# Fitting a nanobody to a bacterial DsrE family protein

How can a binder grip a surface that mixes charged side chains, exposed backbone and small nonpolar patches? Polar groups give up water when buried and need well-placed partners, while nonpolar groups need a close fit. This is the problem for a nanobody facing helices, strands and loops of a bacterial DsrE family protein. All structures and changes in binding described here are computed, not measured.

Target sequence: MSVLGKKLGILLSTPPAHPNFNHALRLAETALAKGVQVFLYCIDEAVAGVEQPRVQQLQARGVKLFACAYAARRRSLALEDHAVLAGLSVVSELVAGTDRFVSFN

Starting nanobody: QVQLVESGGALVQPGGSLRLSCAASGFLSRFKIARWYRQAPGKEREWVAGMNLRTSLISYEDSVKGRFTISRDDARNTVYLQMNSLKPEDTAVYYCNVDRFFDYWGQGTQVTVSS

Modelled complex:
């Protein structure tokens, strides 16, 4: 089955130290290598990882990177230059608009 | 609504240099990321280089590191790819991409590296 041109949404809520943070990034890396369009939305504790070089390099490689505006503000993180700041409506748009949607909690 | 026009592609000998340009119809400052991709005949499109237009973070695909340089000129709303030490395997159509919420793509410019 070809995945070229398919859209994958990833919701990530765990902090950088949590194994699921790494698992989500590995999925994004693998999907990009197969020509999948990847949307990565960091919420809650995951916003602390948005500025990491690995995450920023994924964005440079083509990942559509979103971060929860509320979670960033609560943590005093200035992420407007590092990701698209968004609210919960973007999550529903990703669920409806992607071919597959997965969550790492 | 945003148009990107790539230029500068040409036929060059191995070891040669080219500078590709990607002119945007609007201000580059409206976008967060600029990228270059390439696609050789019969192969999948591959990412070459990317730049965060806000933080100036730059990243390159391993096979072009040290040979290719992405840059920009905000006054001209143009992103560049300086390509040095060109090899036959660099032969491809090169595409410019900018993004904020949506991807915008140019039509591509052909680079051919051949003796």
């Amino acid at each position: 089955m070809s995945v070229l041109g398919k859209k994958l949404g990833i919701l990530l809520s765990t902090p950088p130290a949590h194994p699921n943070f790494n698992h989500a990034l590995r999925l994004a890396e693998t999907a990009l290598a197969k020509g999948v369009q990847v949307f990565l939305y960091c919420i809650d504790e995951a916003v602390a990882g948005v500025e990491q070089p690995r995450v920023q390099q994924l964005q440079a490689r083509g990942v559509k990177l979103f971060a929860c505006a509320y979670a960033a503000r609560r943590r005093s993180l200035a992420l407007e230059d590092h990701a698209v700041l968004a609210g919960l409506s973007v999550v529903s748009e990703l669920v409806a608009g992607t071919d597959r949607f997965v969550s790492f909690n | 609504q945003v148009q990107l026009v790539e230029s500068g592609g040409a036929l060059v000998q191995p070891g040669g240099s080219l500078r590709l340009s990607c002119a945007a119809s609007g201000f580059l400052s409206r976008f967060k990321i600029a990228r270059w991709y390439r696609q050789a005949p019969g192969k999948e499109r591959e990412w070459v280089a990317g730049m965060n237009l806000r933080t100036s973070l730059i990243s390159y695909e391993d096979s072009v590191k040290g040979r290719f340089t992405i840059s920009r000129d905000d006054a001209r709303n143009t992103v560049y790819l300086q390509m040095n030490s060109l090899k036959p395997e660099d032969t491809a159509v090169y595409y410019c991409n900018v993004d904020r919420f949506f991807d915008y793509w140019g039509q591509g410019t052909q680079v051919t590296v051949s003796s």

Numbering is sequential along each chain, without an antibody numbering scheme. Each step mutates the reference, the best design so far. Mutations are always in the nanobody, whose binding loops are CDR1, CDR2 and CDR3.

## Step 1: R35Q

R35 in CDR1 hydrogen-bonds to the backbone of target Q59 and A60 and rests against G62. Can a neutral glutamine take its place?

Result: Predicted binding is greatly reduced, and the model cannot place the nanobody reliably. Arginine's reach and positive charge probably suit the backbone carbonyls at the end of this target helix.

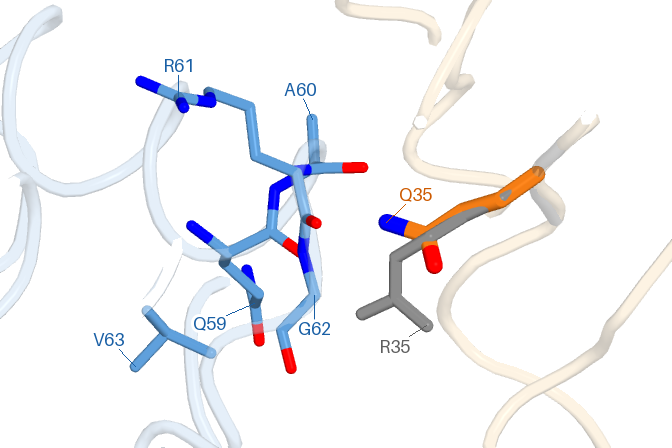
R35Q laid onto the reference's pose near target Q59 to V63, with the old side chain gray, the new one orange and target residues blue. In every panel, a dashed line is a polar contact in that particular model; only those that persist from model to model count as bonds in the text.

## Step 2: D99S

D99 in CDR3 lies against target K64 and forms a salt bridge with it. What follows from substituting serine?

Result: The mutation is expected to help and joins the reference. S99 hydrogen-bonds to K64, as does the backbone of nanobody R100. With nanobody D103 already supplying a countercharge, a small neutral partner may let the loop settle better around the lysine.

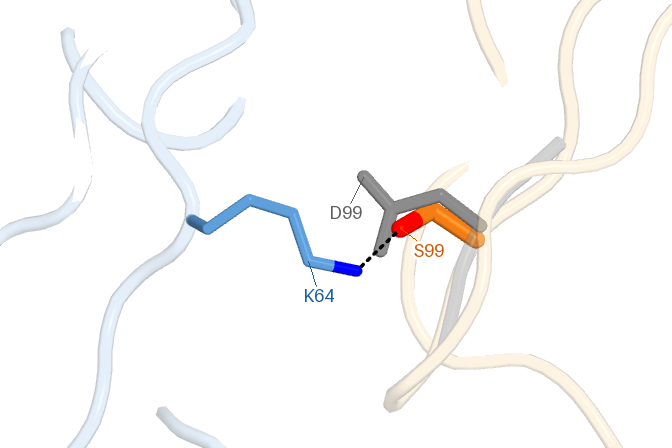
D99S beside target K64.

## Step 3: D103E

D103 in CDR3 makes the remaining salt bridge to target K64. How does a longer acid compare?

Result: This variant is predicted to bind worse. E103 keeps the bridge and adds side-chain contact, but nanobody S99 and the backbones of R100 and F101 lose their hydrogen bonds to K64. The extra methylene probably disturbs their arrangement.

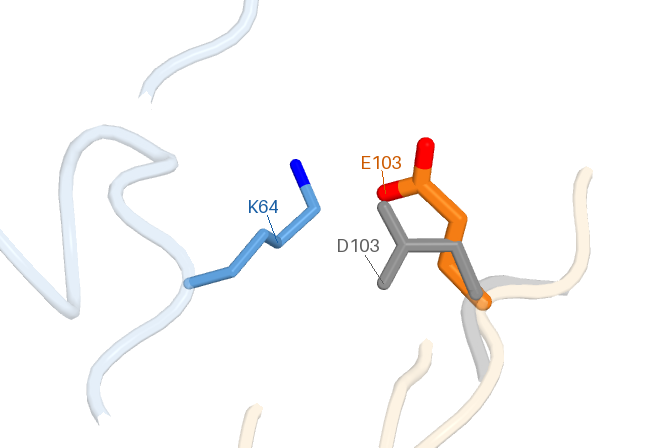
D103E beside target K64.

## Step 4: R54K and L57F

In CDR2, R54 lies against target D81 in a salt bridge, and L57 touches target Q56. What do lysine and phenylalanine do here?

Result: Predicted binding is improved, and both mutations are carried forward. K54 touches D81 without the bridge, while F57 spreads across target P53, Q56 and Q57. Nanobody S59 gains a hydrogen bond to Q57, though R100 loses its backbone bond to K64. The ring's broader cover of the helix is a plausible cause, but neither mutation is tested alone.

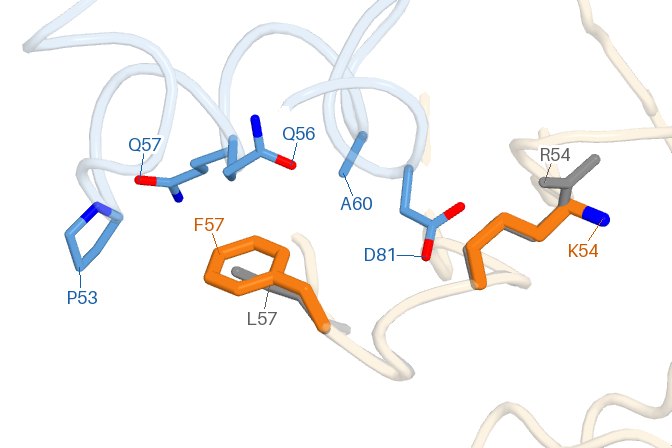
L57F and R54K with target P53, Q56, Q57, A60 and D81.

## Step 5: F101W

F101 in CDR3 contacts target V84 and hydrogen-bonds through its backbone to K64. Does a larger ring matter?

Result: Tryptophan is predicted to be tolerated, with no clear gain, so F101 stays. W101 keeps the backbone bond and meets target F66 and V90 instead of V84, apparently trading one nonpolar contact for a comparable one.

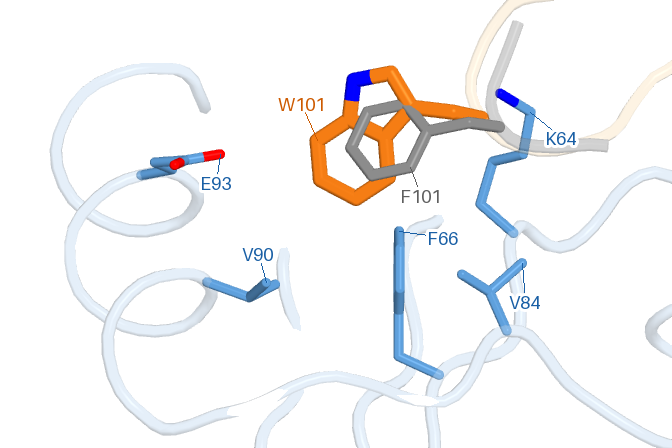
F101W with target K64, F66, V84, V90 and E93.

## Step 6: F57E

F57 in CDR2 covers target P53, Q56 and Q57. How does glutamate fare on this helix?

Result: It is expected to hurt badly. E57 only grazes Q56, and nanobody S59 loses its bond to target Q57. A flexible, charged side chain probably cannot replace the ring's broad face. F57 stays.

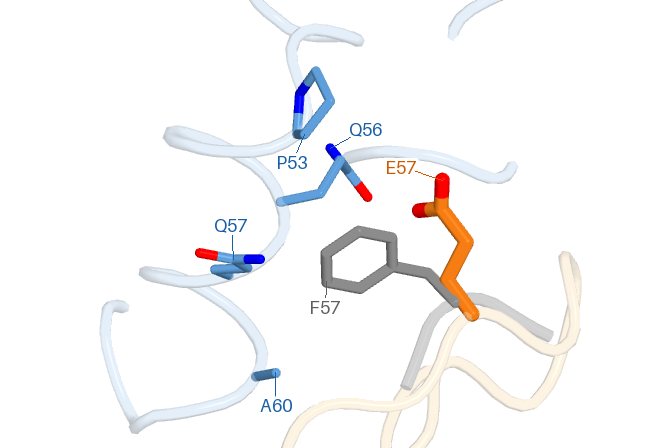
F57E with target P53, Q56, Q57 and A60.

## Step 7: G50Y and K54S

In CDR2, G50 makes faint contact with target A60, and K54 leans on target D81. What happens when one grows and the other shrinks?

Result: The pair is predicted to be severely damaging, with no dependable binding geometry. Tyrosine may crowd the helix at A60, or serine may give up useful contact with D81; the effects cannot be separated.

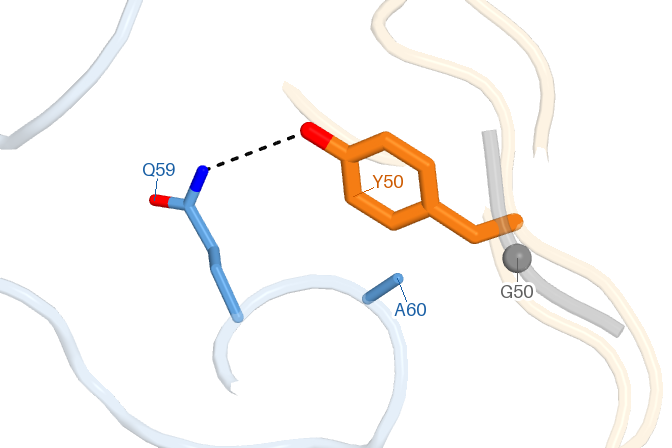
G50Y near target Q59 and A60.

## Step 8: N52R

N52 in CDR2 hydrogen-bonds to the backbone of target D81. How does arginine suit this spot beside an acidic loop?

Result: The variant is predicted to bind far worse, and its placement becomes uncertain. Arginine is probably too long for a position so near the target backbone, despite its complementary charge.

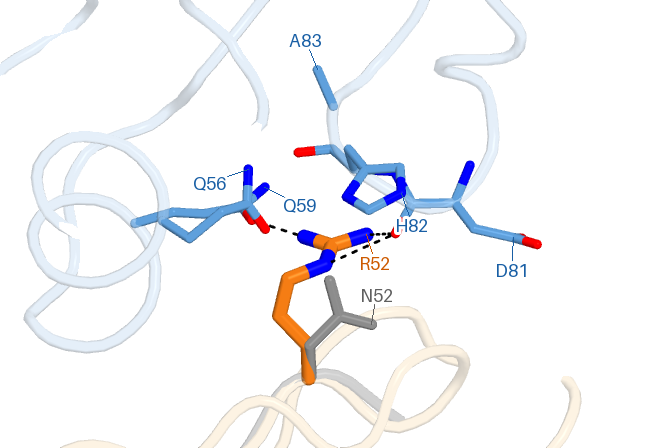
N52R with target Q56, Q59, D81, H82 and A83.

## Step 9: F101L

Nanobody F101 meets target V84 with its ring and K64 with its backbone. What if the side chain is aliphatic?

Result: Predicted binding is essentially unchanged, and F101 is retained. L101 preserves the backbone bond and rests on target F66, suggesting that aromaticity is optional here.

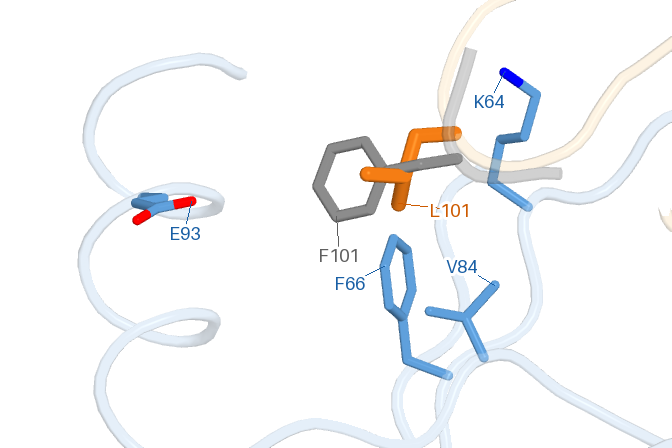
F101L with target K64, F66, V84 and E93.

## Step 10: R35N

Nanobody R35 reaches the backbone of target Q59 and A60, alongside G62. Can asparagine serve?

Result: Asparagine is expected to hurt greatly, and no trustworthy complex emerges. Both amides tried here are shorter than arginine and uncharged, so reach, charge or both probably matter.

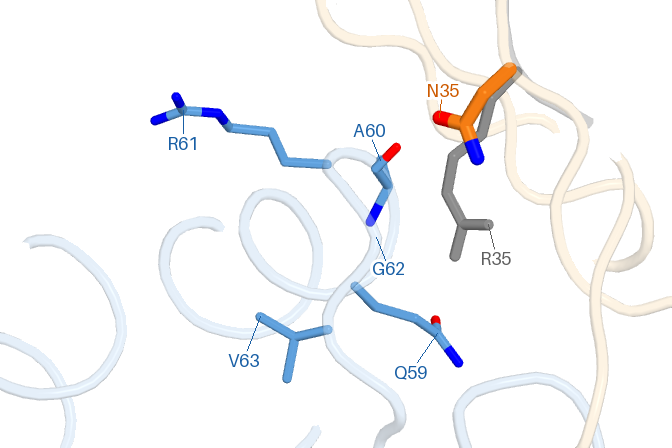
R35N near target Q59 to V63.

## Step 11: T55S

T55 in CDR2 sits against target D81 and H82. What does removing its methyl group do?

Result: Predicted binding is reduced, so T55 stays. S55 touches the same residues, leaving the loss unexplained by contacts. Threonine's branching may improve the fit or steady the loop.

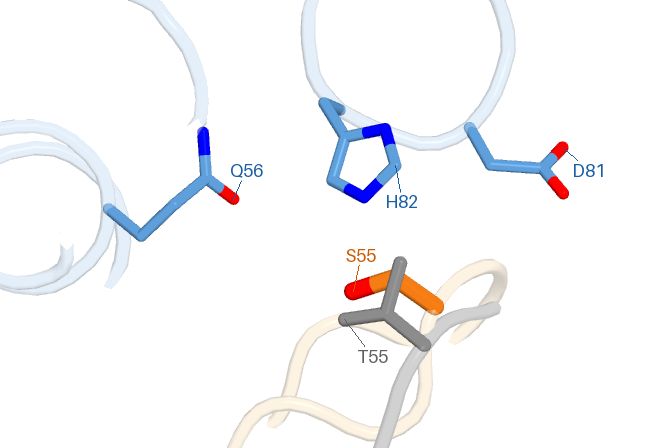
T55S with target Q56, D81 and H82.

## Step 12: F57Q and F101V

Nanobody F57 spans target P53, Q56 and Q57, while F101 meets V84 and K64. How do glutamine and valine compare with these rings?

Result: Together they are predicted to be very damaging. The new glutamine retains only target Q56, and nanobody S59 loses its hydrogen bond. V101 merely brushes K64 and V84, without the backbone bond. The first change echoes F57E, but either could contribute.

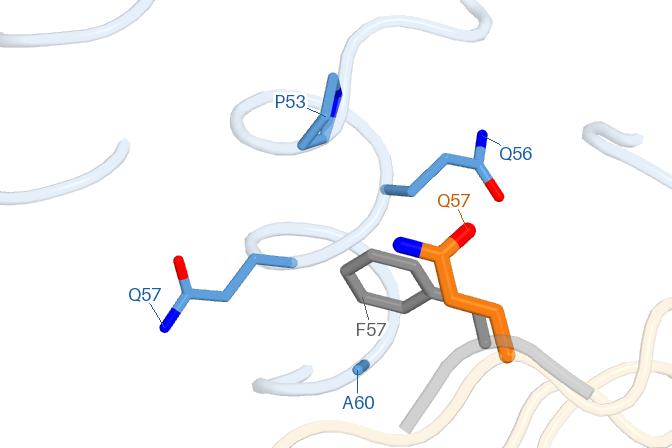
F57Q with target P53, Q56, Q57 and A60.

## Step 13: T55H and F101Y

Nanobody T55 touches target D81 and H82, and F101 touches V84 while bonding to K64. What do polar rings bring to both positions?

Result: This combination is predicted to bind worse and is set aside. H55 keeps threonine's contacts and adds hydrogen bonds to target Q56 and the D81 backbone. Y101 keeps the K64 bond, meets F66 and hydrogen-bonds to E93. These contacts do not explain the decline, though the new bonds may not repay the cost of shedding water.

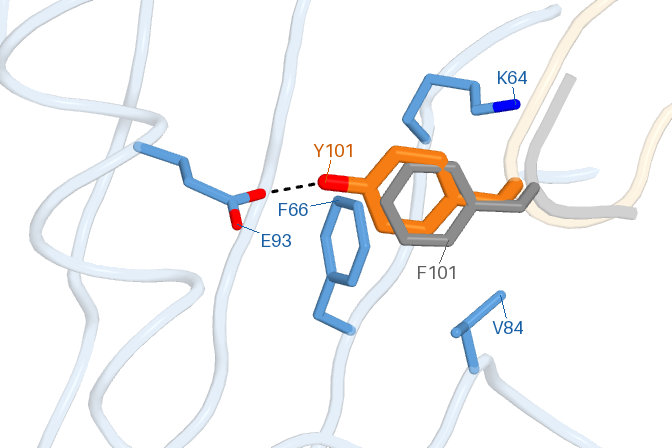
F101Y with target K64, F66, V84 and E93.

## Step 14: T55N and F57L

Nanobody T55 adjoins target D81 and H82, and F57 covers P53, Q56 and Q57. What comes of pairing asparagine with the original leucine?

Result: Predicted binding is sharply reduced, with no reliable docking arrangement. Leucine is compatible with the starting complex, which casts suspicion on N55, but the loss may need both mutations.

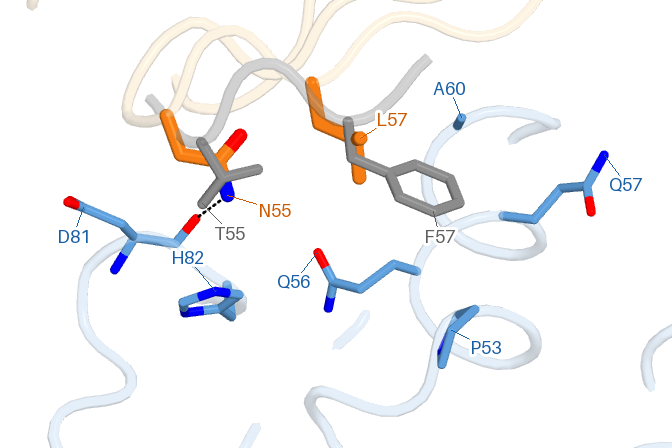
F57L and T55N with target P53, Q56, Q57, A60, D81 and H82.

## Step 15: N52S and R100Y

N52 in CDR2 bonds to the backbone of target D81, while R100 in CDR3 only skims target K64 and V84. What is the net effect of serine and tyrosine?

Result: The pair is predicted to be tolerated but no better, and is not kept. S52 loses the hydrogen bond and scarcely reaches D81. Y100 contacts V84 and bonds through its backbone to K64, while nanobody F57 picks up target A60. Gains may offset losses, or both mutations may matter little.

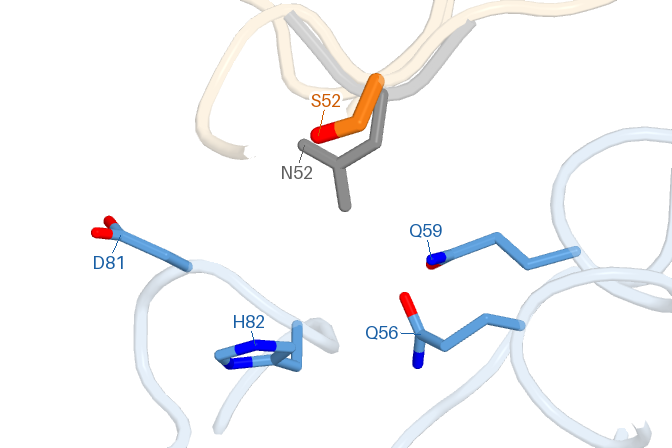
N52S with target Q56, Q59, D81 and H82.

## Step 16: F101Y

Nanobody F101 still contacts target V84 and bonds to K64. What does tyrosine do alone?

Result: Predicted binding is about the same, and F101 remains. Y101 again keeps the K64 bond and reaches target F66 and E93. This points to T55H as the likely liability in step 13, perhaps because histidine fits less well than compact threonine.

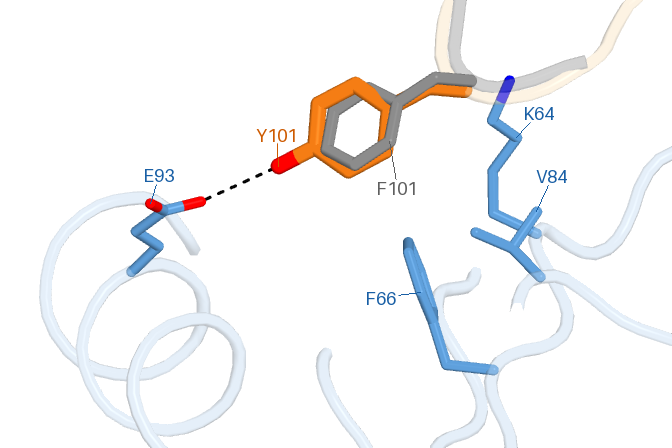
F101Y with target K64, F66, V84 and E93.

## Step 17: K32L

K32 in CDR1 hydrogen-bonds to the backbone of target E80 and lies against A83. How does nonpolar leucine fare beside this loop?

Result: Leucine is predicted to be advantageous and enters the reference. L32 nestles against target D81 and A83. Nanobody R100 now bonds to the E80 backbone and regains its own backbone bond to K64. Leucine probably supplies nonpolar contact while arginine takes over lysine's polar role.

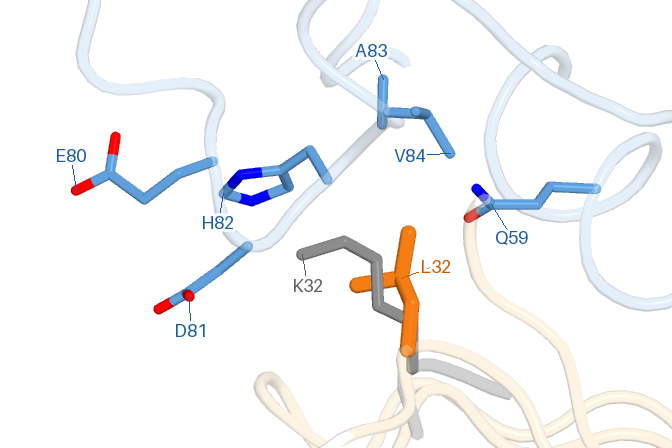
K32L with target Q59 and E80 to V84.

## Step 18: F101Y

With L32 present, nanobody F101 rests on target F66 and keeps its backbone bond to K64. How does tyrosine compare in this setting?

Result: Predicted binding is again effectively unchanged, so F101 stays. Y101 holds those contacts, adds target V84 and hydrogen-bonds to E93. That bond may simply replace bonds to water.

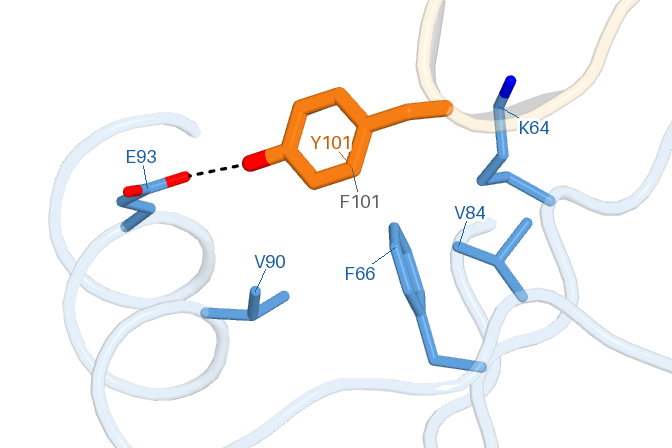
F101Y with target K64, F66, V84, V90 and E93.

## What this target wants

The best design carries K32L, R54K, L57F and D99S. It is predicted to bind far better than the starting nanobody, with a confidently modelled interface.

Final nanobody: QVQLVESGGALVQPGGSLRLSCAASGFLSRFLIARWYRQAPGKEREWVAGMNLKTSFISYEDSVKGRFTISRDDARNTVYLQMNSLKPEDTAVYYCNVSRFFDYWGQGTQVTVSS

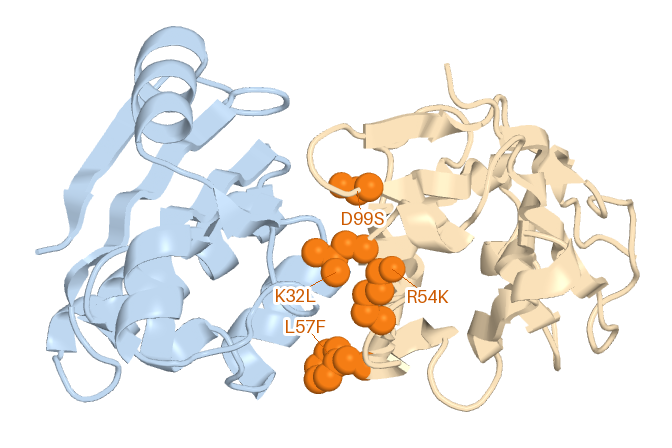
The final complex, with the target pale blue, the nanobody pale orange and side chains that differ from the start as orange spheres.

At the target helix, the predictions favor nanobody R35 reaching the backbone of Q59 and A60, and a broad nonpolar ring at position 57 covering P53, Q56 and Q57. Nanobody I33, W47 and S59 also contact this helix but are not varied.

Along the target's E80 to A83 loop, they favor nonpolar leucine at nanobody position 32, a compact residue at 52 and threonine at 55. Around target K64, they favor small, neutral S99 and the short acid D103, supported by CDR3 backbone hydrogen bonds. Nanobody position 101 is permissive, accepting phenylalanine, leucine, tyrosine or tryptophan near target F66 and V84.

The predictions argue against amides at nanobody position 35, arginine at 52, serine at 55 and glutamate at 57 or 103. G50Y, K54S, T55H, T55N, F57Q and F101V deserve caution, although each appears only in combination. Across this site, fit seems to matter more to predicted binding than added salt bridges or hydrogen bonds.